# Refining a minibinder against a Xenorhabdus phage integrase SAM-like domain-containing protein

Target sequence: MLRRAEKISWDELLEEYFRSHMLRPTTKRSYDEVKRGFVNFMGETMLPEEVTHRDVLRWRCYLLGQKKQSVHSWNNKVVHLWAIFNFGIEKRLLPNSQNPFNGVTGKK

Starting binder: SDDSDMADALSRFVERNRAAGGASDEELAKELKKLLKRFLSDDAAEAFADALMFMAGEDGSILDPLERYVEAMRKLQ

Folding the sequences together gives this model.
Amino acid sequence: MLRRAEKISWDELLEEYFRSHMLRPTTKRSYDEVKRGFVNFMGETMLPEEVTHRDVLRWRCYLLGQKKQSVHSWNNKVVHLWAIFNFGIEKRLLPNSQNPFNGVTGKK
Amino acid sequence: SDDSDMADALSRFVERNRAAGGASDEELAKELKKLLKRFLSDDAAEAFADALMFMAGEDGSILDPLERYVEAMRKLQ
Repeated sequence: MLRRAEKISWDELLEEYFRSHMLRPTTKRSYDEVKRGFVNFMGETMLPEEVTHRDVLRWRCYLLGQKKQSVHSWNNKVVHLWAIFNFGIEKRLLPNSQNPFNGVTGKK
Repeated sequence: SDDSDMADALSRFVERNRAAGGASDEELAKELKKLLKRFLSDDAAEAFADALMFMAGEDGSILDPLERYVEAMRKLQ
């Protein structure tokens, strides 16, 4: 009998992160809002492990170029996702060898 | 000496604290959060510092993952 390893969903990953970190309710809301924004951009069927560095750069171009969001706003969003993915990789919840959000913060 | 560039500010933070030595990761995280709040919202600064603490673990220094992040920032730019 063979079973495929269960692939973690966005909600599961975020729940694991919240279990492992003592966060204020407003901080949890910030994580939820950022995650939702990215998932809406990428599509509801994309799993966390499928995110690539190029996907993240596409999102940056969209937010800065089309939505005209500030670099400050971009930096705040991407740091939340970087933290989540760092946790997922370190806990082996994600199979990635490198964090796709690493170093993508911009200059002011 | 350019405080307007996040990568430069973080690089100087790493250099300064490696040279001085002696600070605990807890002390470093506190000072880093102050620095980060010049560039990030309070929530983002907390997230960044907490992630570095997590990466460092019990036996490591937060300066190591911080230095790697700065390197990645500069490579992208």

All structures and binding outcomes here are computed predictions, not measurements.

## Step 1

Does predicted binding go up, down or stay flat after K37S? Up, by a wide margin. Neither lysine nor serine at this helix 2 position holds a steady contact with the target. Binder M6 newly packs against target T105, but the contacts leave so large a gain unexplained. This variant becomes the current lead.

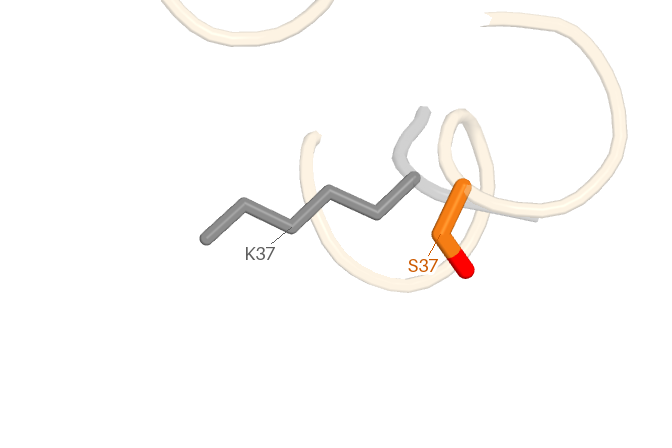
K37S, with no target residue near enough to draw; close-ups show old side chains in gray, new ones in orange and target residues in blue. Dashes in these pictures mark polar contacts in a single prediction; the text goes by what most predictions agree on, which may be fewer bonds.

## Step 2

Would F39S with F54H hurt binding? Yes, it is predicted to hurt badly. Binder position 39 keeps its backbone hydrogen bond to target H72 but stops packing against target K108. In helix 3, position 54 trades packing on target F87, E90 and K91 for packing and a hydrogen bond with target H21. Losing either greasy ring could be costly. The lead stays.

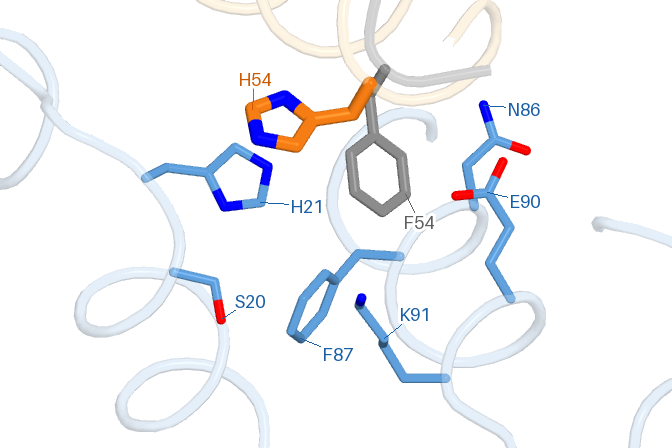
F54H near target S20, H21, N86, F87, E90 and K91.

## Step 3

Is R38Q with Y69F an upgrade or a downgrade? A predicted upgrade, and both changes carry forward. Binder R38 only brushes target K108, and glutamine makes no steady contact. In helix 4, F69 keeps tyrosine's packing on target W82 but gives up target N102, G103 and the hydrogen bond to T105. Binder M6 and L40 gain packing on target N75 and N76, respectively. The interface may settle better without the hydroxyl, though neither change is tested alone.

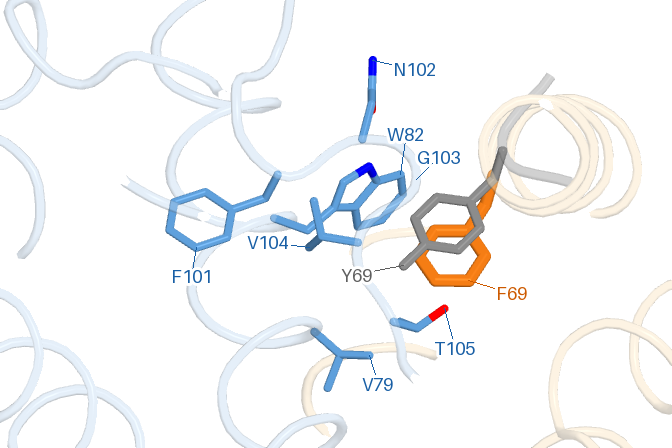
Y69F near target V79, W82 and F101 through T105.

## Step 4

Would a variant with S41G and A44L lose its grip? Yes, its modelled grip loosens sharply, and it finds no reliable placement. In the lead, which stays, loop residue S41 hydrogen-bonds through its backbone to target N76, and A44 in helix 3 packs against the same residue. Glycine may slacken the loop, or leucine may crowd a close fit.

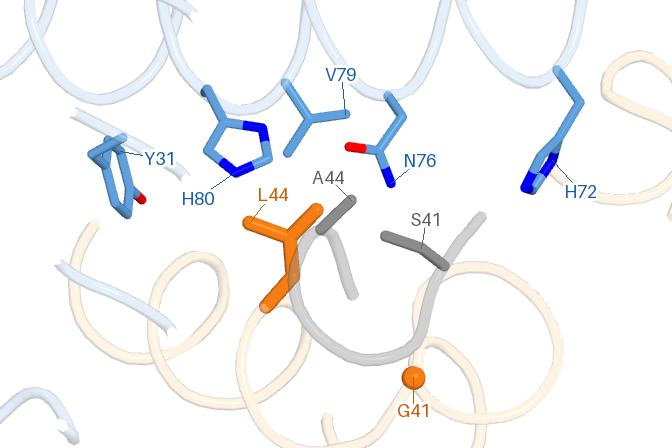
S41G and A44L near target Y31, H72, N76, V79 and H80.

## Step 5

Does A47L with M55P improve binding? No, a severe regression is predicted, with no trustworthy bound structure. Both positions lie in helix 3, where A47 meets target Y31 and H80, and M55 meets target W82 and N86. Leucine may not fit between the target's rings, and proline tends to break helices. Neither is kept.

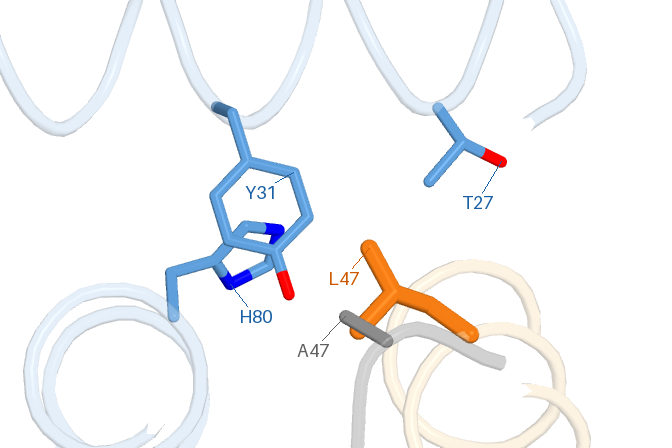
A47L near target T27, Y31 and H80.

## Step 6

Is F48Y at least as good as the current lead? No, it falls far short in the prediction, and its position on the target becomes uncertain. Binder F48, in helix 3, rests on target V79 and W82. Tyrosine adds only a hydroxyl, so this greasy patch probably lacks either room or a partner for it.

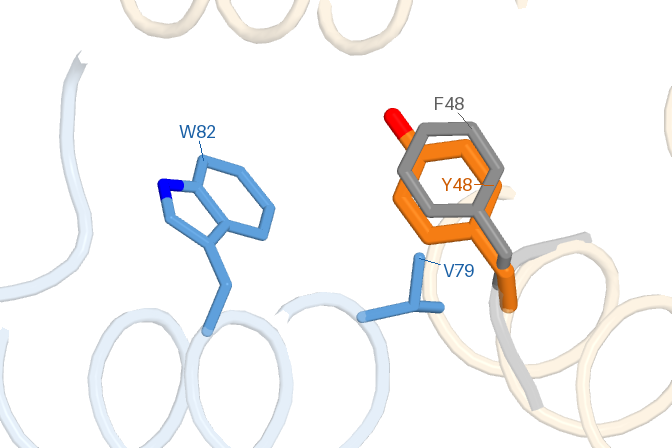
F48Y near target V79 and W82.

## Step 7

After M55L and Q77W, is computed binding up, down or flat? Down, so the lead stays. Leucine still packs on target W82 and N86, while neither residue at the binder's C-terminus engages the target steadily. Other contacts shuffle, with binder D50 leaving target L23 and F54 leaving target S20. Branched leucine may seat helix 3 differently from flexible methionine, but its effect is not isolated.

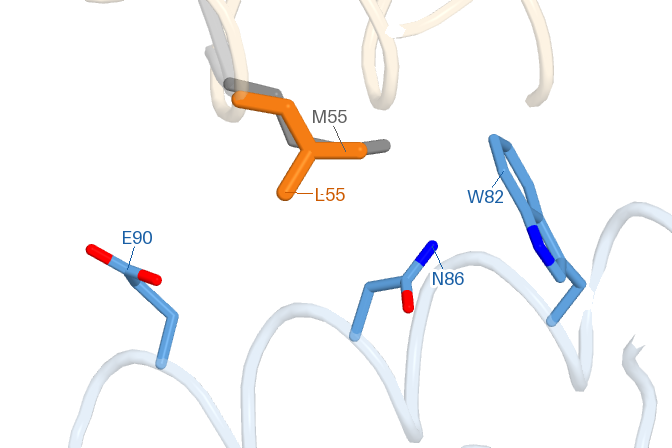
M55L near target W82, N86 and E90.

## Step 8

Would M6I with F48Y hurt binding? Yes, heavy damage is expected, and no convincing complex emerges. In the lead, M6 in helix 1 packs on target N75 and T105. F48Y alone already unsettles the model, so discarding this pair teaches little about isoleucine.

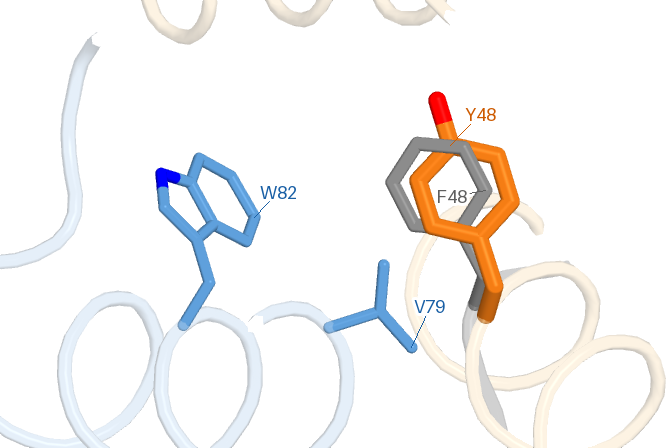
F48Y near target V79 and W82.

## Step 9

Is F69Y with A72Q an upgrade or a downgrade? A steep predicted downgrade, and it is set aside. Binder Y69 regains target G103 and its hydrogen bond to target T105, while Q72, also in helix 4, touches target N102 as alanine does. The M6 and L40 contacts gained in step 3 disappear. This fits a preference for phenylalanine, though glutamine's bulk could also be responsible.

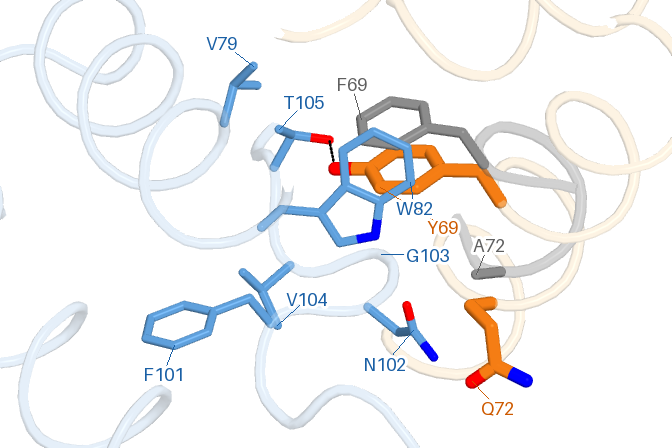
F69Y and A72Q near target V79, W82 and F101 through T105.

## Step 10

Would E46S loosen the binder's grip? Yes, greatly, according to the prediction, so glutamate stays. Binder E46, in helix 3, only grazes target T27, and serine makes no lasting contact. Yet binder D50 loses target L23, and F54 loses target S20. Serine favors helices less than glutamate does, which may disturb this stretch.

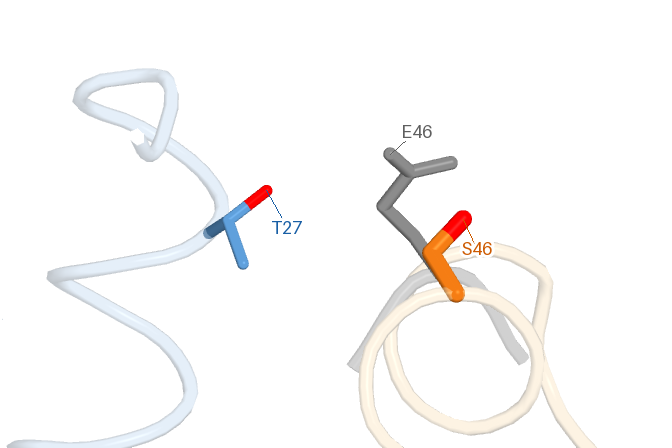
E46S near target T27.

## Step 11

Does A44T with L52V improve binding? No, it is a major predicted regression, without a dependable binding position. The lead keeps A44 against target N76 and L52 against target W82. Both replacements branch close to the backbone, which could strain helix 3, and valine also has less reach than leucine.

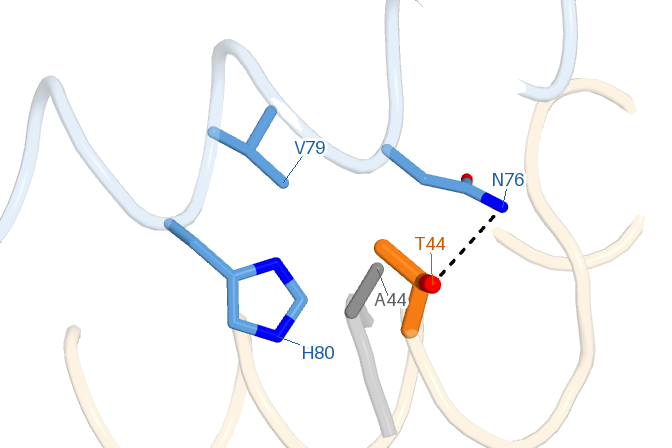
A44T near target N76, V79 and H80.

## Step 12

Does D5E match or beat the current lead? No, it is predicted to fall short. Binder D5, in the N-terminal loop, lies against target K107, and glutamate does not sustain that contact. The charge is unchanged, so the shorter side chain probably sits better beside the lysine.

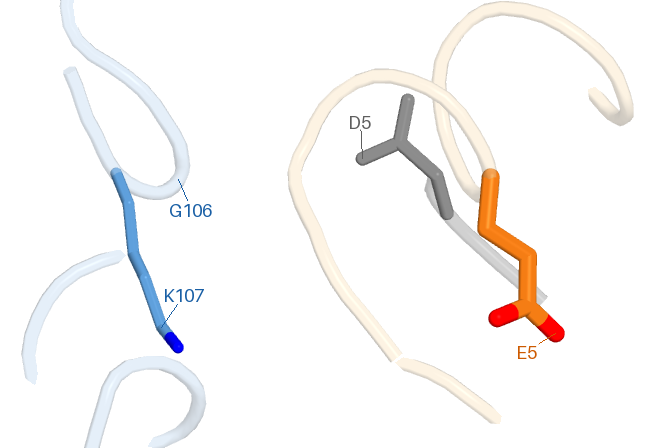
D5E near target G106 and K107.

## Step 13

Up, down or flat: where does F69L take predicted binding? Far down, with no well-defined complex. The lead's F69 packs against target W82. Leucine is hydrophobic too, so the loss suggests that the size and flat face of an aromatic ring matter here. Phenylalanine stays.

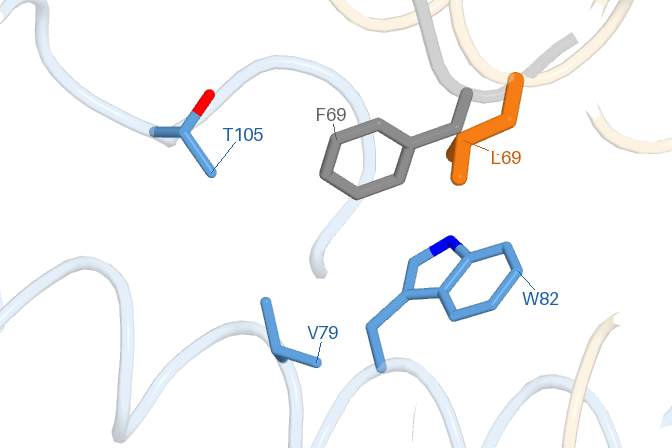
F69L near target V79, W82 and T105.

## Step 14

Would D5E with A44G hurt binding? Yes, it is expected to hurt, and the lead stays. Binder E5 again misses target K107. Without alanine's methyl group, position 44 only skims target N76, V79 and H80, although binder L40 and S41 gain hydrogen bonds to the target. D5E is harmful alone, so glycine's share is unclear.

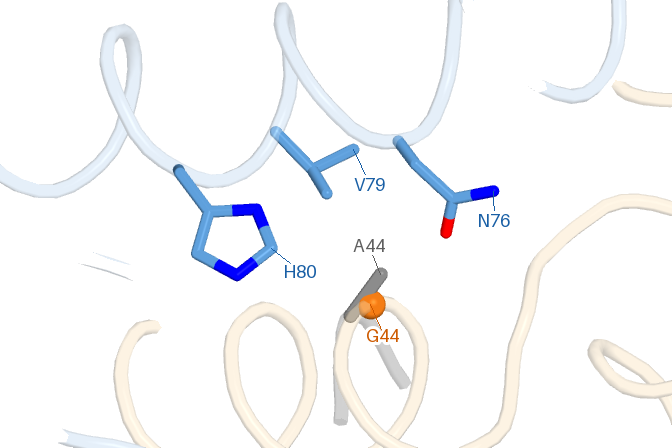
A44G near target N76, V79 and H80.

## Step 15

Is M55W with F69L an upgrade or a downgrade? A large computed downgrade, with no credible placement on the target. Both changes replace binder side chains that pack on target W82. Tryptophan might crowd that site, but F69L is enough to cause such a loss alone. Neither carries forward.

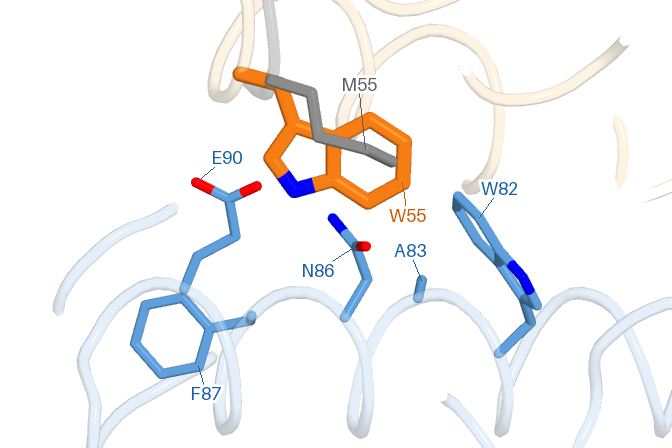
M55W near target W82, A83, N86, F87 and E90.

## Step 16

Would a variant with A44R and F54L lose its grip? Yes, its predicted grip weakens drastically, and the binding position is unresolved. Arginine puts a long, charged side chain where alanine nestles against target N76. Leucine removes the ring that spans target S20, H21, F87 and K91. Either could explain the loss, and the lead stays.

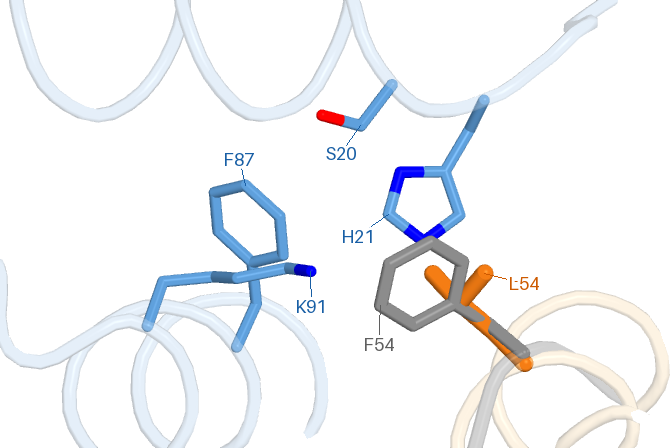
F54L, laid onto the lead's pose, near target S20, H21, F87 and K91.

## Step 17

Does A51V improve binding? No, the prediction is much worse, and alanine stays. Binder A51, in helix 3, sits against target A83, whereas valine meets target Y31 instead. Binder D43, A47 and D50 lose their packing on target S30, Y31 and L23, respectively. New contacts form elsewhere, but the extra bulk seems to push the helix out of its favored seat.

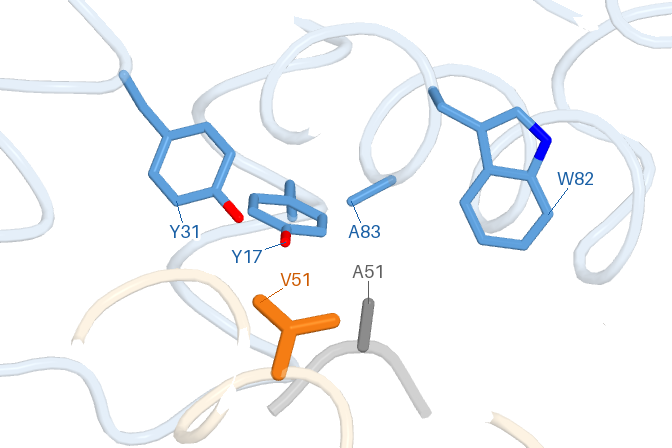
A51V near target Y17, Y31, W82 and A83.

## Step 18

Is R68E with L76N at least as good as the current lead? Yes, it is predicted to surpass it, and both helix 4 changes are kept. Binder position 68 has no steady target contact before or after, and the lead's L76 has none either. The binder's new N76 packs on target G103 and hydrogen-bonds to its backbone. An amide suits an exposed loop backbone, though the charge reversal at 68 could also contribute.

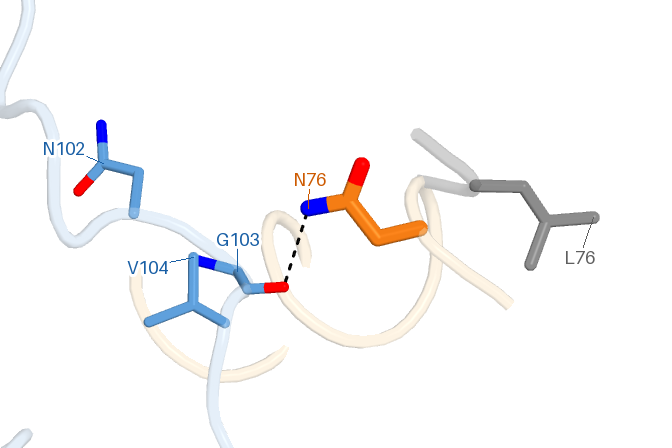
L76N near target N102, G103 and V104.

## What this target wants

The best design overall carries K37S, R38Q, R68E, Y69F and L76N. It has a confidently modelled interface and far better predicted binding than the start.

Final binder: SDDSDMADALSRFVERNRAAGGASDEELAKELKKLLSQFLSDDAAEAFADALMFMAGEDGSILDPLEEFVEAMRKNQ

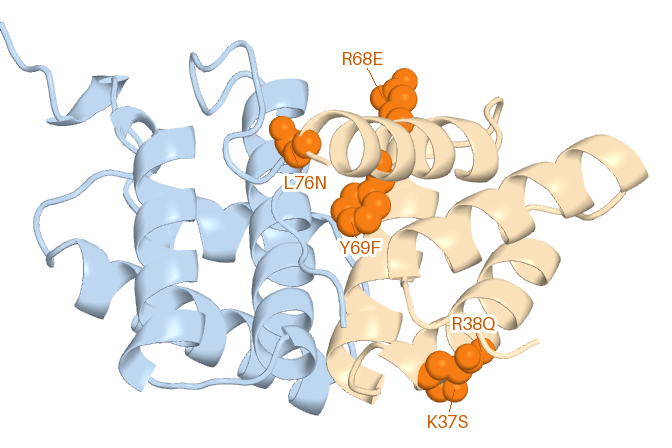
The final complex, with the target pale blue, the binder pale orange and changed side chains as orange spheres.

The predictions favor a hydrophobic core, with binder F48, L52, M55 and F69 gathered around target W82, L40 on target V79, and F54 against target F87. Single changes argue against a hydroxyl at 48 and against losing the ring at 69. Evidence for the other core positions is less direct.

Where helix 3 lies close to the target, the predictions favor alanine, most clearly at binder position 51 and, from paired changes, at 44 and 47. Bulk, branching and proline are best avoided there.

At the edges, they favor binder D5 beside target K107, the backbone hydrogen bonds from binder positions 39 and 41 to target H72 and N76, and probably asparagine at binder position 76 facing target G103. They also favor S37 and E46, which show that a binder residue can matter with little or no target contact.